Designing a nanobody against a Sphingomonas DUF3617 protein

The target is a DUF3617 family protein from Sphingomonas, and the sequence used here may be just one domain of it. The site in question spans helical segments, several strands and the loops around them.

Target sequence: MVSLYVIALVSQADVIGPRHVEPGAWDVVSKVVDITVPGVPGFLVRMARGKSKAEHKRVSQGQGVDALLAPDPEARCRIESQSVADGRYAQTLACPQKKSTPLHIVRSGSYDASGFAGQAIVTGTTPKGALRITLDQRASRIGA

The binder is a nanobody of 112 residues, with three recognition loops called CDR1, CDR2 and CDR3.

Starting design: EVQLVESGGGLVQAGGSLRLSCVASGIIDWFSVLAWYRQPPGNERDWVATIILGVTAYADSVKGRFTVSRDNAKNTLYLQMNSLEPEDTATYYCWDLLQNIWGQGTLVTVSS

A model of the two together, with the target as the first chain:
Amino acid sequence: MVSLYVIALVSQADVIGPRHVEPGAWDVVSKVVDITVPGVPGFLVRMARGKSKAEHKRVSQGQGVDALLAPDPEARCRIESQSVADGRYAQTLACPQKKSTPLHIVRSGSYDASGFAGQAIVTGTTPKGALRITLDQRASRIGA
Amino acid sequence: EVQLVESGGGLVQAGGSLRLSCVASGIIDWFSVLAWYRQPPGNERDWVATIILGVTAYADSVKGRFTVSRDNAKNTLYLQMNSLEPEDTATYYCWDLLQNIWGQGTLVTVSS
């Protein structure tokens, strides 16, 4: 026996799924934990540790934490793998570069309705050698 | 498609000012390494300034006269050049280290 109330309850549950986050404006803040970038002066690398940058994102009704994890489309990164389940996420990205091998980004952490927190490790090869950037990332909502 | 486009170069008298722009697209903003380099006529490219996550550094020859800044909303890197000297004459390039992409350059000529 399927009633109008049963259909409505199922619809409500689908909107509030395990990957749900509040719609609105969000910041994904990345804090530098460690940097190895050849050709950059060493004192600049040391001063950059602990600095943060924010990426602004908007989450629409019905989207989940996947919207916050999505790479910037202009970076043209390909998601090589993604797992989002049980309050944990893992994502690997390959980001093509015009004159070098792709950058690889490995991200992992935890999530809930209030966002996500975890780590991103960027690796690649430059003409001056291997690079590695380790970032702590967290997403938090800043408004409607 | 990722590219860097410089503009704002030109002829200026010593003591004058110019602001260079470098429009970037498709870069990974939160950890990009962006820099200004310059190539004086007949010489190799020399480092001018770098910005990493809002932290800036400058070559000794331009400290106090040049300021690098970034407008993330416009994907634009700026180089404000004040108190220009004839020795600042060069083609100025922006560079994205992570993508290993150089712009085409913009010529700055400082006459005495």
């Amino acid at each position: 026996m399927v009633s109008l109330y049963v259909i409505a309850l199922v619809s409500q549950a689908d909107v509030i799924g395990p990957r749900h986050v509040e719609p609105g404006a969000w910041d994904v803040v990345s804090k530098v934990v460690d940097i190895t970038v050849p050709g950059v002066p060493g004192f600049l690398v040391r001063m950059a540790r602990g600095k943060s940058k924010a990426e602004h994102k908007r989450v629409s009704q019905g989207q989940g934490v996947d919207a916050l994890l999505a790479p910037d489309p202009e970076a043209r990164c390909r998601i090589e793998s993604q797992s989002v389940a049980d309050g944990r996420y893992a994502q690997t990205l390959a980001c093509p570069q015009k004159k070098s091998t792709p950058l690889h980004i490995v991200r992992s952490g935890s999530y809930d309705a209030s966002g996500f927190a975890g780590q991103a490790i960027v690796t690649g090869t430059t003409p001056k050698g291997a690079l590695r950037i380790t970032l702590d990332q967290r997403a938090s909502r800043i408004g409607a | 498609e990722v590219q860097l486009v410089e503009s704002g170069g030109g002829l200026v008298q010593a003591g004058g000012s110019l602001r260079l722009s470098c429009v970037a697209s498709g870069i990974i903003d939160w950890f990009s390494v962006l820099a200004w380099y310059r190539q004086p006529p007949g010489n190799e490219r020399d480092w001018v300034a770098t910005i990493i996550l809002g932290v800036t550094a400058y070559a000794d020859s331009v400290k106090g006269r040049f300021t690098v800044s970034r407008d993330n909303a416009k994907n634009t890197l700026y180089l404000q050049m004040n108190s220009l000297e004839p020795e600042d004459t060069a083609t100025y390039y922006c560079w994205d280290l992570l993508q290993n992409i150089w712009g085409q350059g913009t010529l700055v000529t400082v006459s005495s």

Residues are numbered sequentially along each chain, not by an antibody scheme. Every structure and every effect on binding here is computed, not measured. Each round edits the best design so far, called the template, and is compared with it. The first template is the starting design, which has no reliable modelled position on the target.

1. Does changing leucine 97 to phenylalanine, in CDR3, make the binder stick better to the target? Prediction: no, binding stays roughly where it was. The edit trades a branched hydrophobic side chain for a larger aromatic one, but neither version settles into a dependable placement, so there are no contacts to compare. The starting design remains the template.

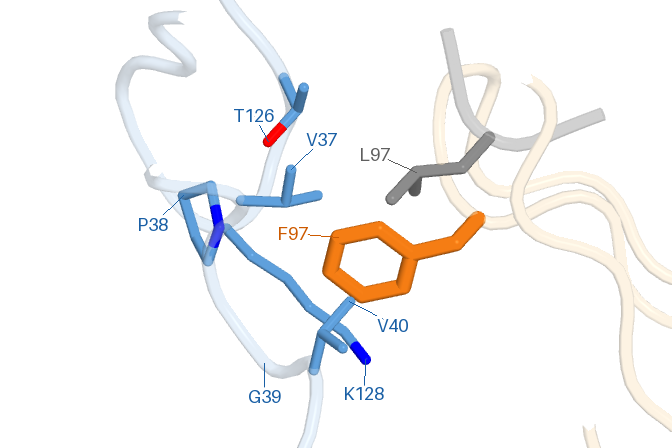
Leucine 97 to phenylalanine near target Val37, Pro38, Val40 and Lys128, with the old side chain in gray, the new one in orange and target residues in blue. Only one of the repeated predictions is pictured each time, with dashes for its possible hydrogen bonds; the text follows the consensus of the predictions, so the two can differ.

2. Is this binder improved by isoleucine 52 to leucine in CDR2, together with glutamine 99 to asparagine in CDR3? Prediction: it appears so. A defined complex now emerges. Binder Leu52 rests against target Ile35 and Leu44, while binder Asn99 only grazes the target loop of Gln97, Lys98 and Lys99. Leucine branches farther from the backbone than isoleucine and may fit this hydrophobic surface more comfortably, though the gain belongs to the pair. Both edits enter the template.

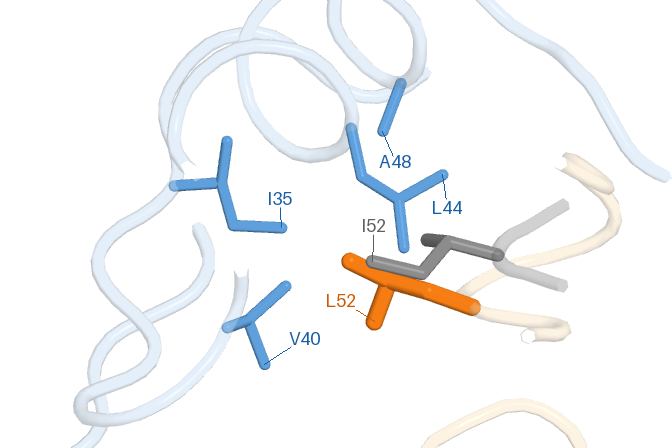
Isoleucine 52 to leucine, with target Ile35, Val40, Leu44 and Ala48.

3. How would you characterise the impact of leucine 53 to lysine, in CDR2, on the bound state? Prediction: the bound state is strongly destabilised. In the template, binder Leu53 lies against target Ile35 and Ile133, and with lysine the binder has no reliable placement. Pressing a charge against hydrocarbon strips away its water without supplying a partner, which probably explains the loss. Leu53 stays.

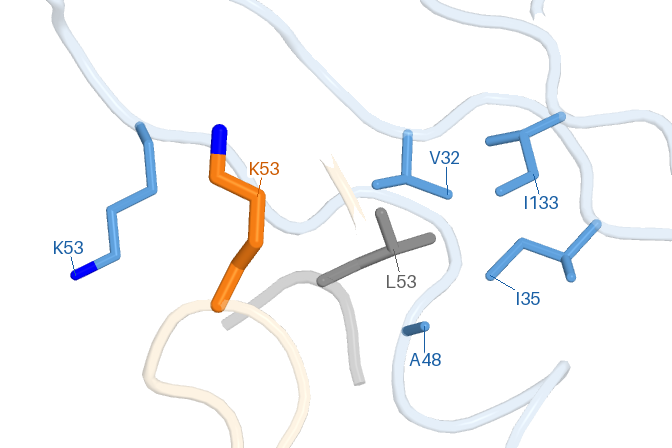
Leucine 53 to lysine, with target Val32, Ile35, Ala48 and Ile133.

4. Would the binder bind better or worse after tryptophan 30 to arginine in CDR1 and asparagine 100 to glutamine in CDR3? Prediction: worse, apparently. Binder Trp30 covers target Ser30, Val32, Lys53 and Leu135, whereas binder Asn100 merely brushes target Pro127. The variant's position becomes uncertain. Losing a broad ring and bringing a positive charge near target Lys53 is the likelier cause, but the edits are not separated. Neither is kept.

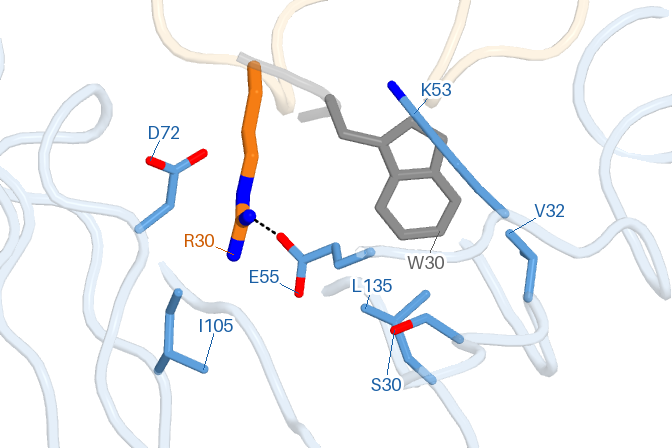
Tryptophan 30 to arginine, with target Ser30, Val32, Lys53 and Leu135.

5. Could isoleucine 27 to lysine in CDR1, along with leucine 53 to arginine, cost the binder some of its grip? Prediction: yes, the grip loosens greatly. Binder Ile27 leans on target Arg76, where lysine would put like charges together, and arginine at 53 brings a charge to target Ile35 and Ile133. No dependable complex remains. The result echoes round 3, although either edit could contribute, and the template is unchanged.

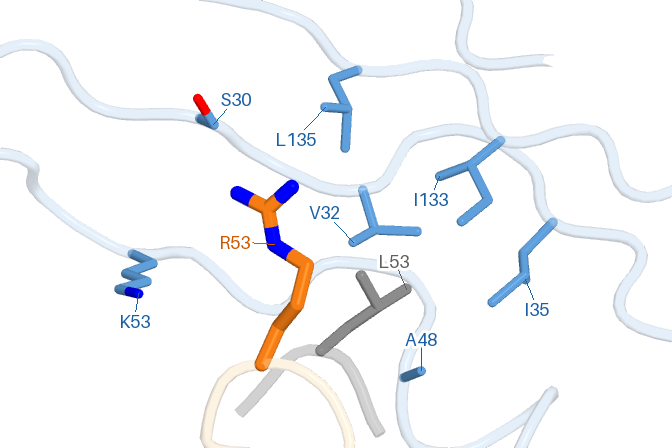
Leucine 53 to arginine, with the variant laid onto the earlier design's pose beside target Val32, Ile35 and Ile133.

6. Does isoleucine 27 to aspartate, on its own, help the binder hold the target? Prediction: no, it makes binding worse. Aspartate might seem a natural partner for target Arg76, yet the packing of binder Ile27 against that residue gives way to an uncertain placement. Arginine has a hydrocarbon stem as well as a charged tip, and a nonpolar neighbour may serve it better here. Ile27 stays.

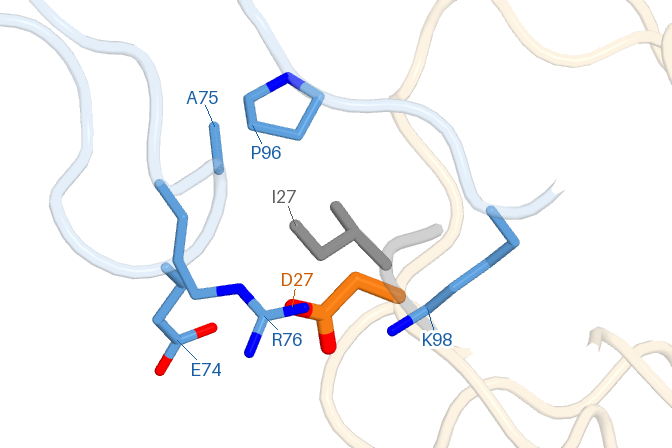
Isoleucine 27 to aspartate, with target Glu74, Arg76, Pro96 and Lys98.

7. Is the design improved by alanine 57 to glutamine in CDR2 and leucine 98 to threonine in CDR3? Prediction: it appears not; binding worsens. Binder Ala57 sits against target Phe43, and binder Leu98 lightly touches a patch including target Leu103, Thr126 and Leu131. The variant cannot be placed with confidence. Glutamine may crowd the phenylalanine, or threonine's branching may disturb CDR3; this round cannot say which. Both edits are dropped.

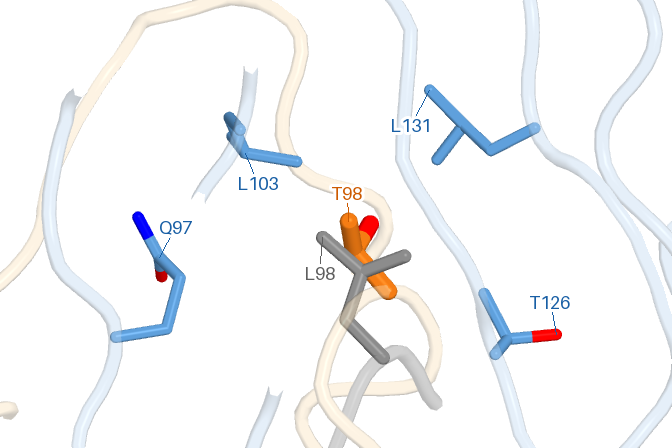
Leucine 98 to threonine, with target Gln97, Leu103, Thr126 and Leu131.

8. What do glycine 26 to glutamine and tryptophan 30 to aspartate, both in CDR1, do to the bound state? Prediction: they destabilise it. Binder Gly26 has only a glancing contact with target Lys98, while Trp30 spreads across the target's strands, and without them the placement is unreliable. Designs with either charge at 30 have now fared worse, which suggests that the ring matters, though each carried a second edit. The template stands.

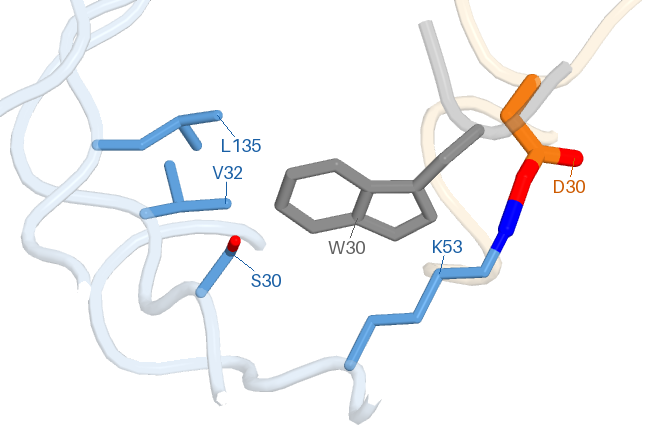
Tryptophan 30 to aspartate, with target Ser30, Val32, Lys53 and Leu135.

9. Is binding better or worse after phenylalanine 31 to methionine, in CDR1? Prediction: worse, it seems. Binder Phe31 nestles among target Ile105, Val122 and Leu135, and the methionine version has no settled position. Since both side chains are hydrophobic, greasiness alone appears insufficient: this patch probably favors the breadth and rigidity of a ring. Phe31 is retained.

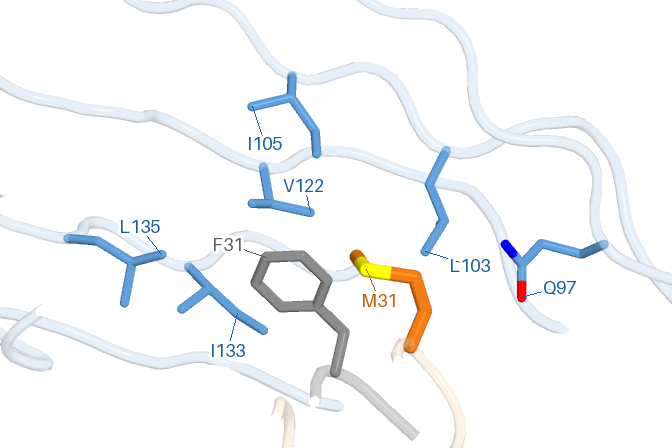
Phenylalanine 31 to methionine, with target Ile105, Val122, Ile133 and Leu135.

10. Could valine 55 to alanine, in CDR2, weaken the binder's grip? Prediction: no, the grip tightens. Binder Val55 contacts target Leu44, Met47, Ala48 and Lys51. Alanine gives up Leu44 but keeps the others, and binder Leu52 now reaches target Ala48. A smaller side chain seems to let CDR2 seat more snugly against this helical stretch. Ala55 joins the template.

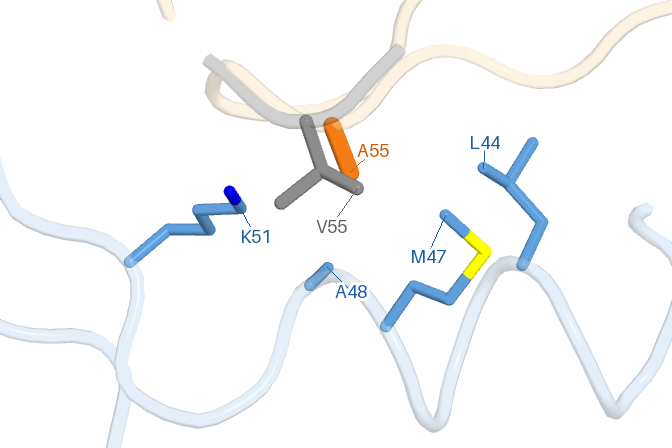
Valine 55 to alanine, with target Leu44, Met47, Ala48 and Lys51.

11. Does the binder stick better with isoleucine 28 to lysine in CDR1 and leucine 97 to glutamine in CDR3? Prediction: yes, binding improves. Binder Ile28 has no consistent partner, whereas Lys28 packs against target Glu74 and forms a salt bridge with it. Binder Leu97 only skims the target's Val37 to Val40 loop and Pro127, whereas glutamine hydrogen-bonds to the backbone of target Pro38 and Gly39. Elsewhere, binder Ile27 gains target Ala75 and binder Asp29 bonds to target Gln97, while binder Trp30 and Leu53 lose target Val32 and Ile35, respectively. Both edits plausibly help by giving an underused position a polar partner, and both are carried forward.

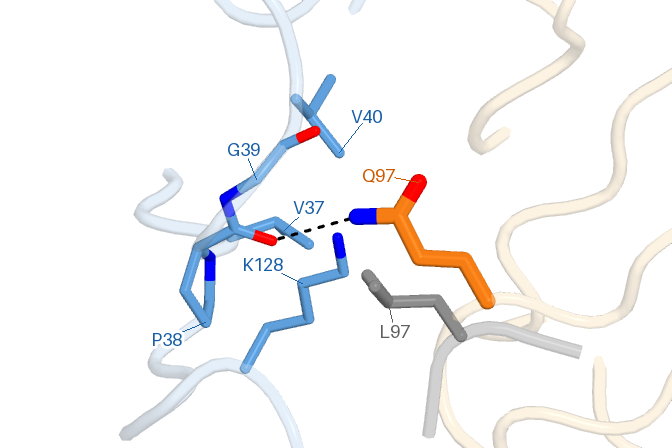
Leucine 97 to glutamine, with target Val37, Pro38, Gly39 and Lys128.

12. Is this binder improved by isoleucine 27 to methionine and alanine 55 to arginine? Prediction: it appears not; binding worsens sharply. Binder Ile27 rests on target Ala75 and Pro96, but methionine finds no lasting contact. Binder Arg55 packs against target Leu44 and Met47 and bonds to the Met47 backbone, yet it loses Ala48 and puts its charge near target Lys51. A few framework contacts appear, while binder Phe31 leaves target Leu135 and the bond from binder Asp29 disappears. Lost packing and repulsion could both be responsible. Neither edit is kept.

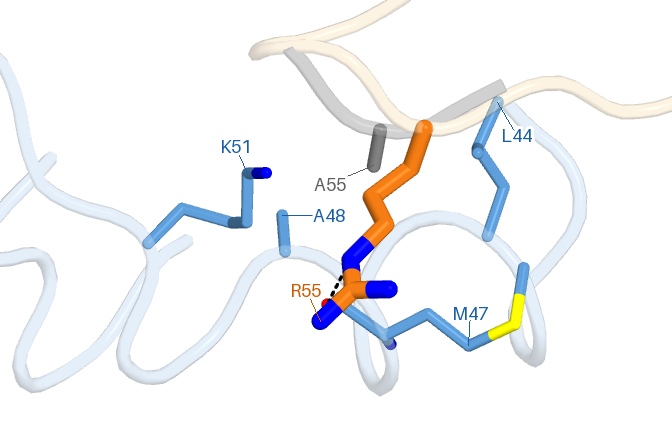
Alanine 55 to arginine, with target Leu44, Met47, Ala48 and Lys51.

13. How is the bound state affected by aspartate 29 to asparagine in CDR1 and leucine 98 to asparagine in CDR3? Prediction: it is stabilised. Binder Asn29 preserves the hydrogen bond to target Gln97. Binder Asn98 keeps leucine's backbone bond to target Ser100 and its packing on Thr126, but loses Leu131. The binder's own Gln97 gains target Lys128 and gives up its bond to Gly39. These small exchanges do not clearly explain the gain. The pair enters the template.

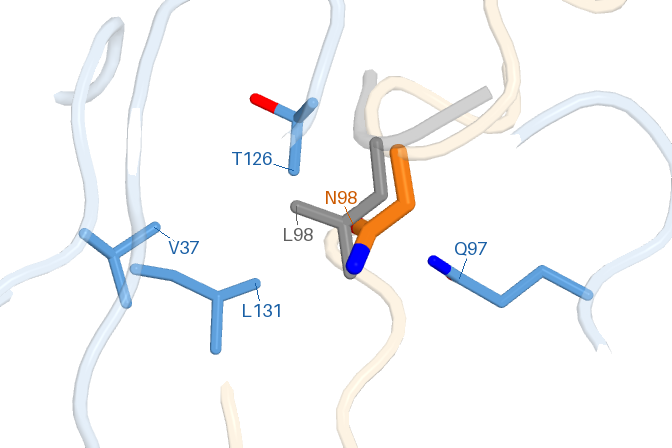
Leucine 98 to asparagine, with target Val37, Gln97, Thr126 and Leu131.

14. Would binding be better or worse after serine 32 to glutamate in CDR1 and alanine 57 to glycine in CDR2? Prediction: better. Binder Ser32 has no regular contact, while Glu32 forms a salt bridge with target Lys98. Glycine reduces alanine's packing on target Phe43 and Leu44 to a light touch. Binder Ile27 adds a backbone bond to target Lys98, and Trp30 gains target Val32 and Ser52. In exchange, binder Asn29 loses its hydrogen bond, and Lys28 loses its packing and backbone bond with target Glu74. The new charge pair is an appealing explanation, but glycine may also ease the fit. Both edits are adopted.

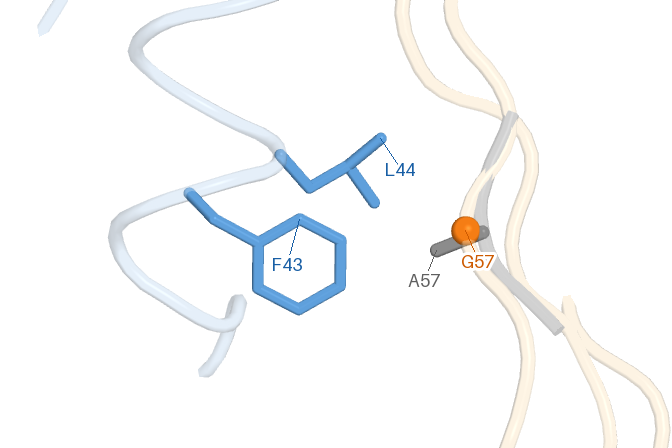
Alanine 57 to glycine, with target Phe43 and Leu44.

15. Could phenylalanine 31 to isoleucine, with glycine 54 to glutamine in CDR2, cost the binder some grip? Prediction: yes, the grip loosens substantially. Binder Phe31 reaches target Leu103, Val122, Ile133 and Leu135, and isoleucine retains only Leu103 and Ile133. Position 54 shifts its faint contact from target Lys51 to Ser52. Binder Lys28 and Asn29 find new contacts, but Ile27 and Trp30 lose those gained in round 14. An underfilled hydrophobic patch would agree with round 9, although replacing the flexible glycine may hurt too. The template is unchanged.

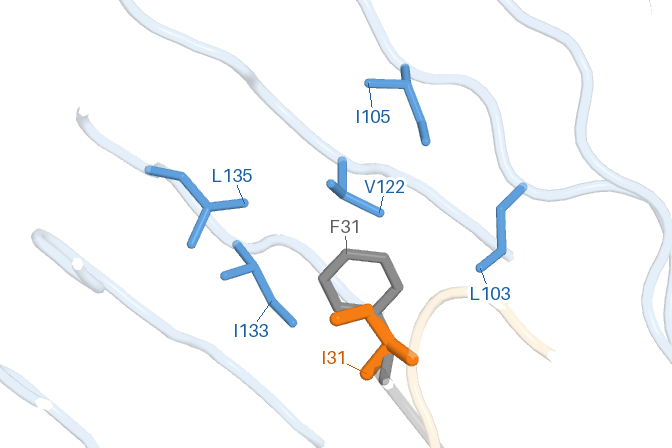
Phenylalanine 31 to isoleucine, with target Leu103, Val122, Ile133 and Leu135.

16. Does alanine 55 to glutamine make the binder stick better? Prediction: no, it makes binding worse. Glutamine touches the same target residues as alanine, Met47, Ala48 and Lys51, so the visible changes lie elsewhere. Binder Ile27 loses its bond to target Lys98, and Trp30 moves from target Val32 and Ser52 to Cys95, while binder Asn29 gains contacts with target Gln97 and Lys98. Extra bulk at 55 may nudge the whole binder, consistent with the valine and arginine versions. Ala55 stays.

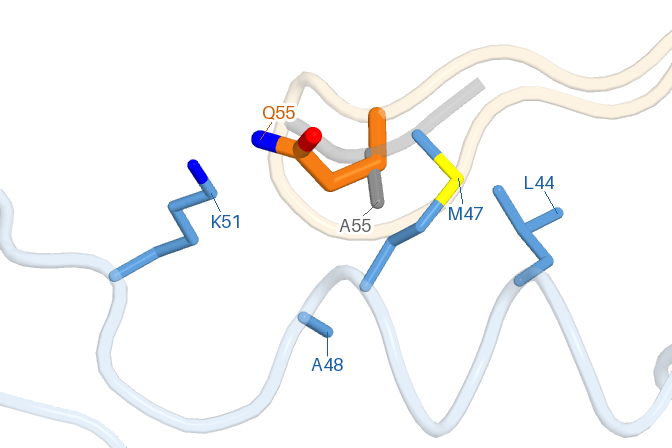
Alanine 55 to glutamine, with target Leu44, Met47, Ala48 and Lys51.

17. Is the binder improved by leucine 52 to glutamate and asparagine 99 to aspartate? Prediction: it appears not; binding becomes far worse. Binder Leu52 sits among target Ile35, Leu44, Val45 and Ala48, and binder Asn99 hydrogen-bonds to the backbone of target Lys98, Lys99 and Ser100. The variant has no trustworthy placement. Glutamate would bury a charge among hydrophobic groups, and aspartate, despite the nearby lysines, lacks the amide that can donate bonds to backbone carbonyls. Either could be costly, and both are discarded.

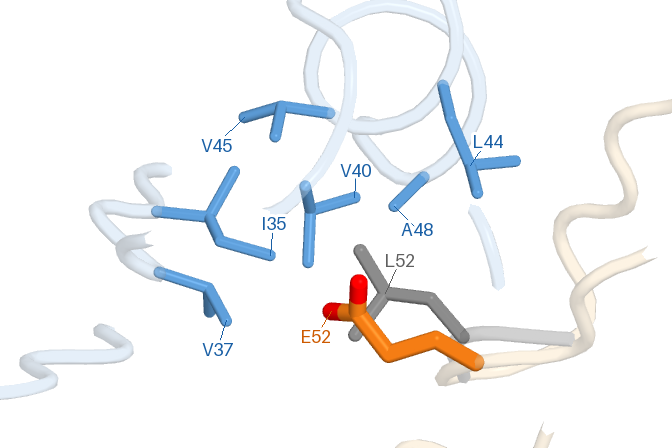
Leucine 52 to glutamate, with the variant laid onto the earlier design's pose beside target Ile35, Leu44, Val45 and Ala48.

18. How would you characterise the effect of leucine 53 to phenylalanine on the bound state? Prediction: the bound state is destabilised. Binder Leu53 contacts target Val32, Ala48 and Ile133, and the ring exchanges Ala48 for Leu135. Binder Trp30 again shifts from target Val32 and Ser52 to Cys95, and binder Lys28 switches its salt bridge from target Glu74 to Asp72. Taken with the charged variants, this suggests that position 53 needs a nonpolar side chain of moderate size. Leu53 is retained.

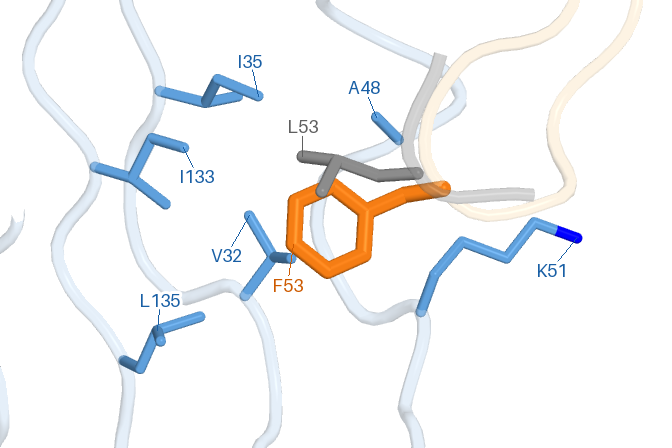
Leucine 53 to phenylalanine, with target Val32, Ala48, Ile133 and Leu135.

The best design overall is the template from round 14. It carries Lys28, Asn29, Glu32, Leu52, Ala55, Gly57, Gln97, Asn98 and Asn99. It is predicted to bind far better than the starting design, with a confidently modelled interface.

Final design: EVQLVESGGGLVQAGGSLRLSCVASGIKNWFEVLAWYRQPPGNERDWVATILLGATGYADSVKGRFTVSRDNAKNTLYLQMNSLEPEDTATYYCWDQNNNIWGQGTLVTVSS

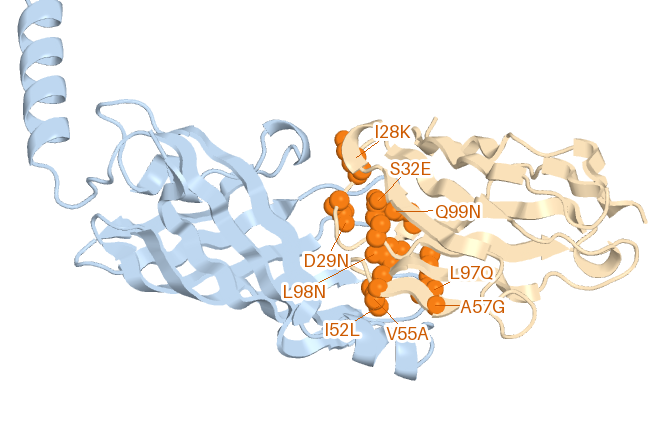
The whole final complex, with the target in pale blue, the binder in pale orange and side chains that differ from the start as orange spheres.

What, then, does this target want from a binder? The predictions favor a closely fitted hydrophobic core. Binder Trp30 and Phe31 lay aromatic rings over the target's strands, around Val32, Leu103, Val122, Ile133 and Leu135. Leucines at binder positions 52 and 53 cover the adjoining surface, including target Ile35, Leu44, Ala48 and Ile133. Binder Ile27 rests on target Arg76 and Pro96, and position 55 does best with a small side chain against the target helix.

Around that core, the predictions favor polar residues with specific partners, though the edits supporting this came in pairs. Binder Lys28 meets target Glu74, and binder Glu32 and Asp96 meet target Lys98. In CDR3, Gln97 and Asn99 bond to the backbone of target loops, while Asn98 holds target Ser100 through its own backbone. The modelled results argue against charges at binder positions 27, 30, 52 and 53, against replacing the ring at 31, and against extra bulk at 53 or 55.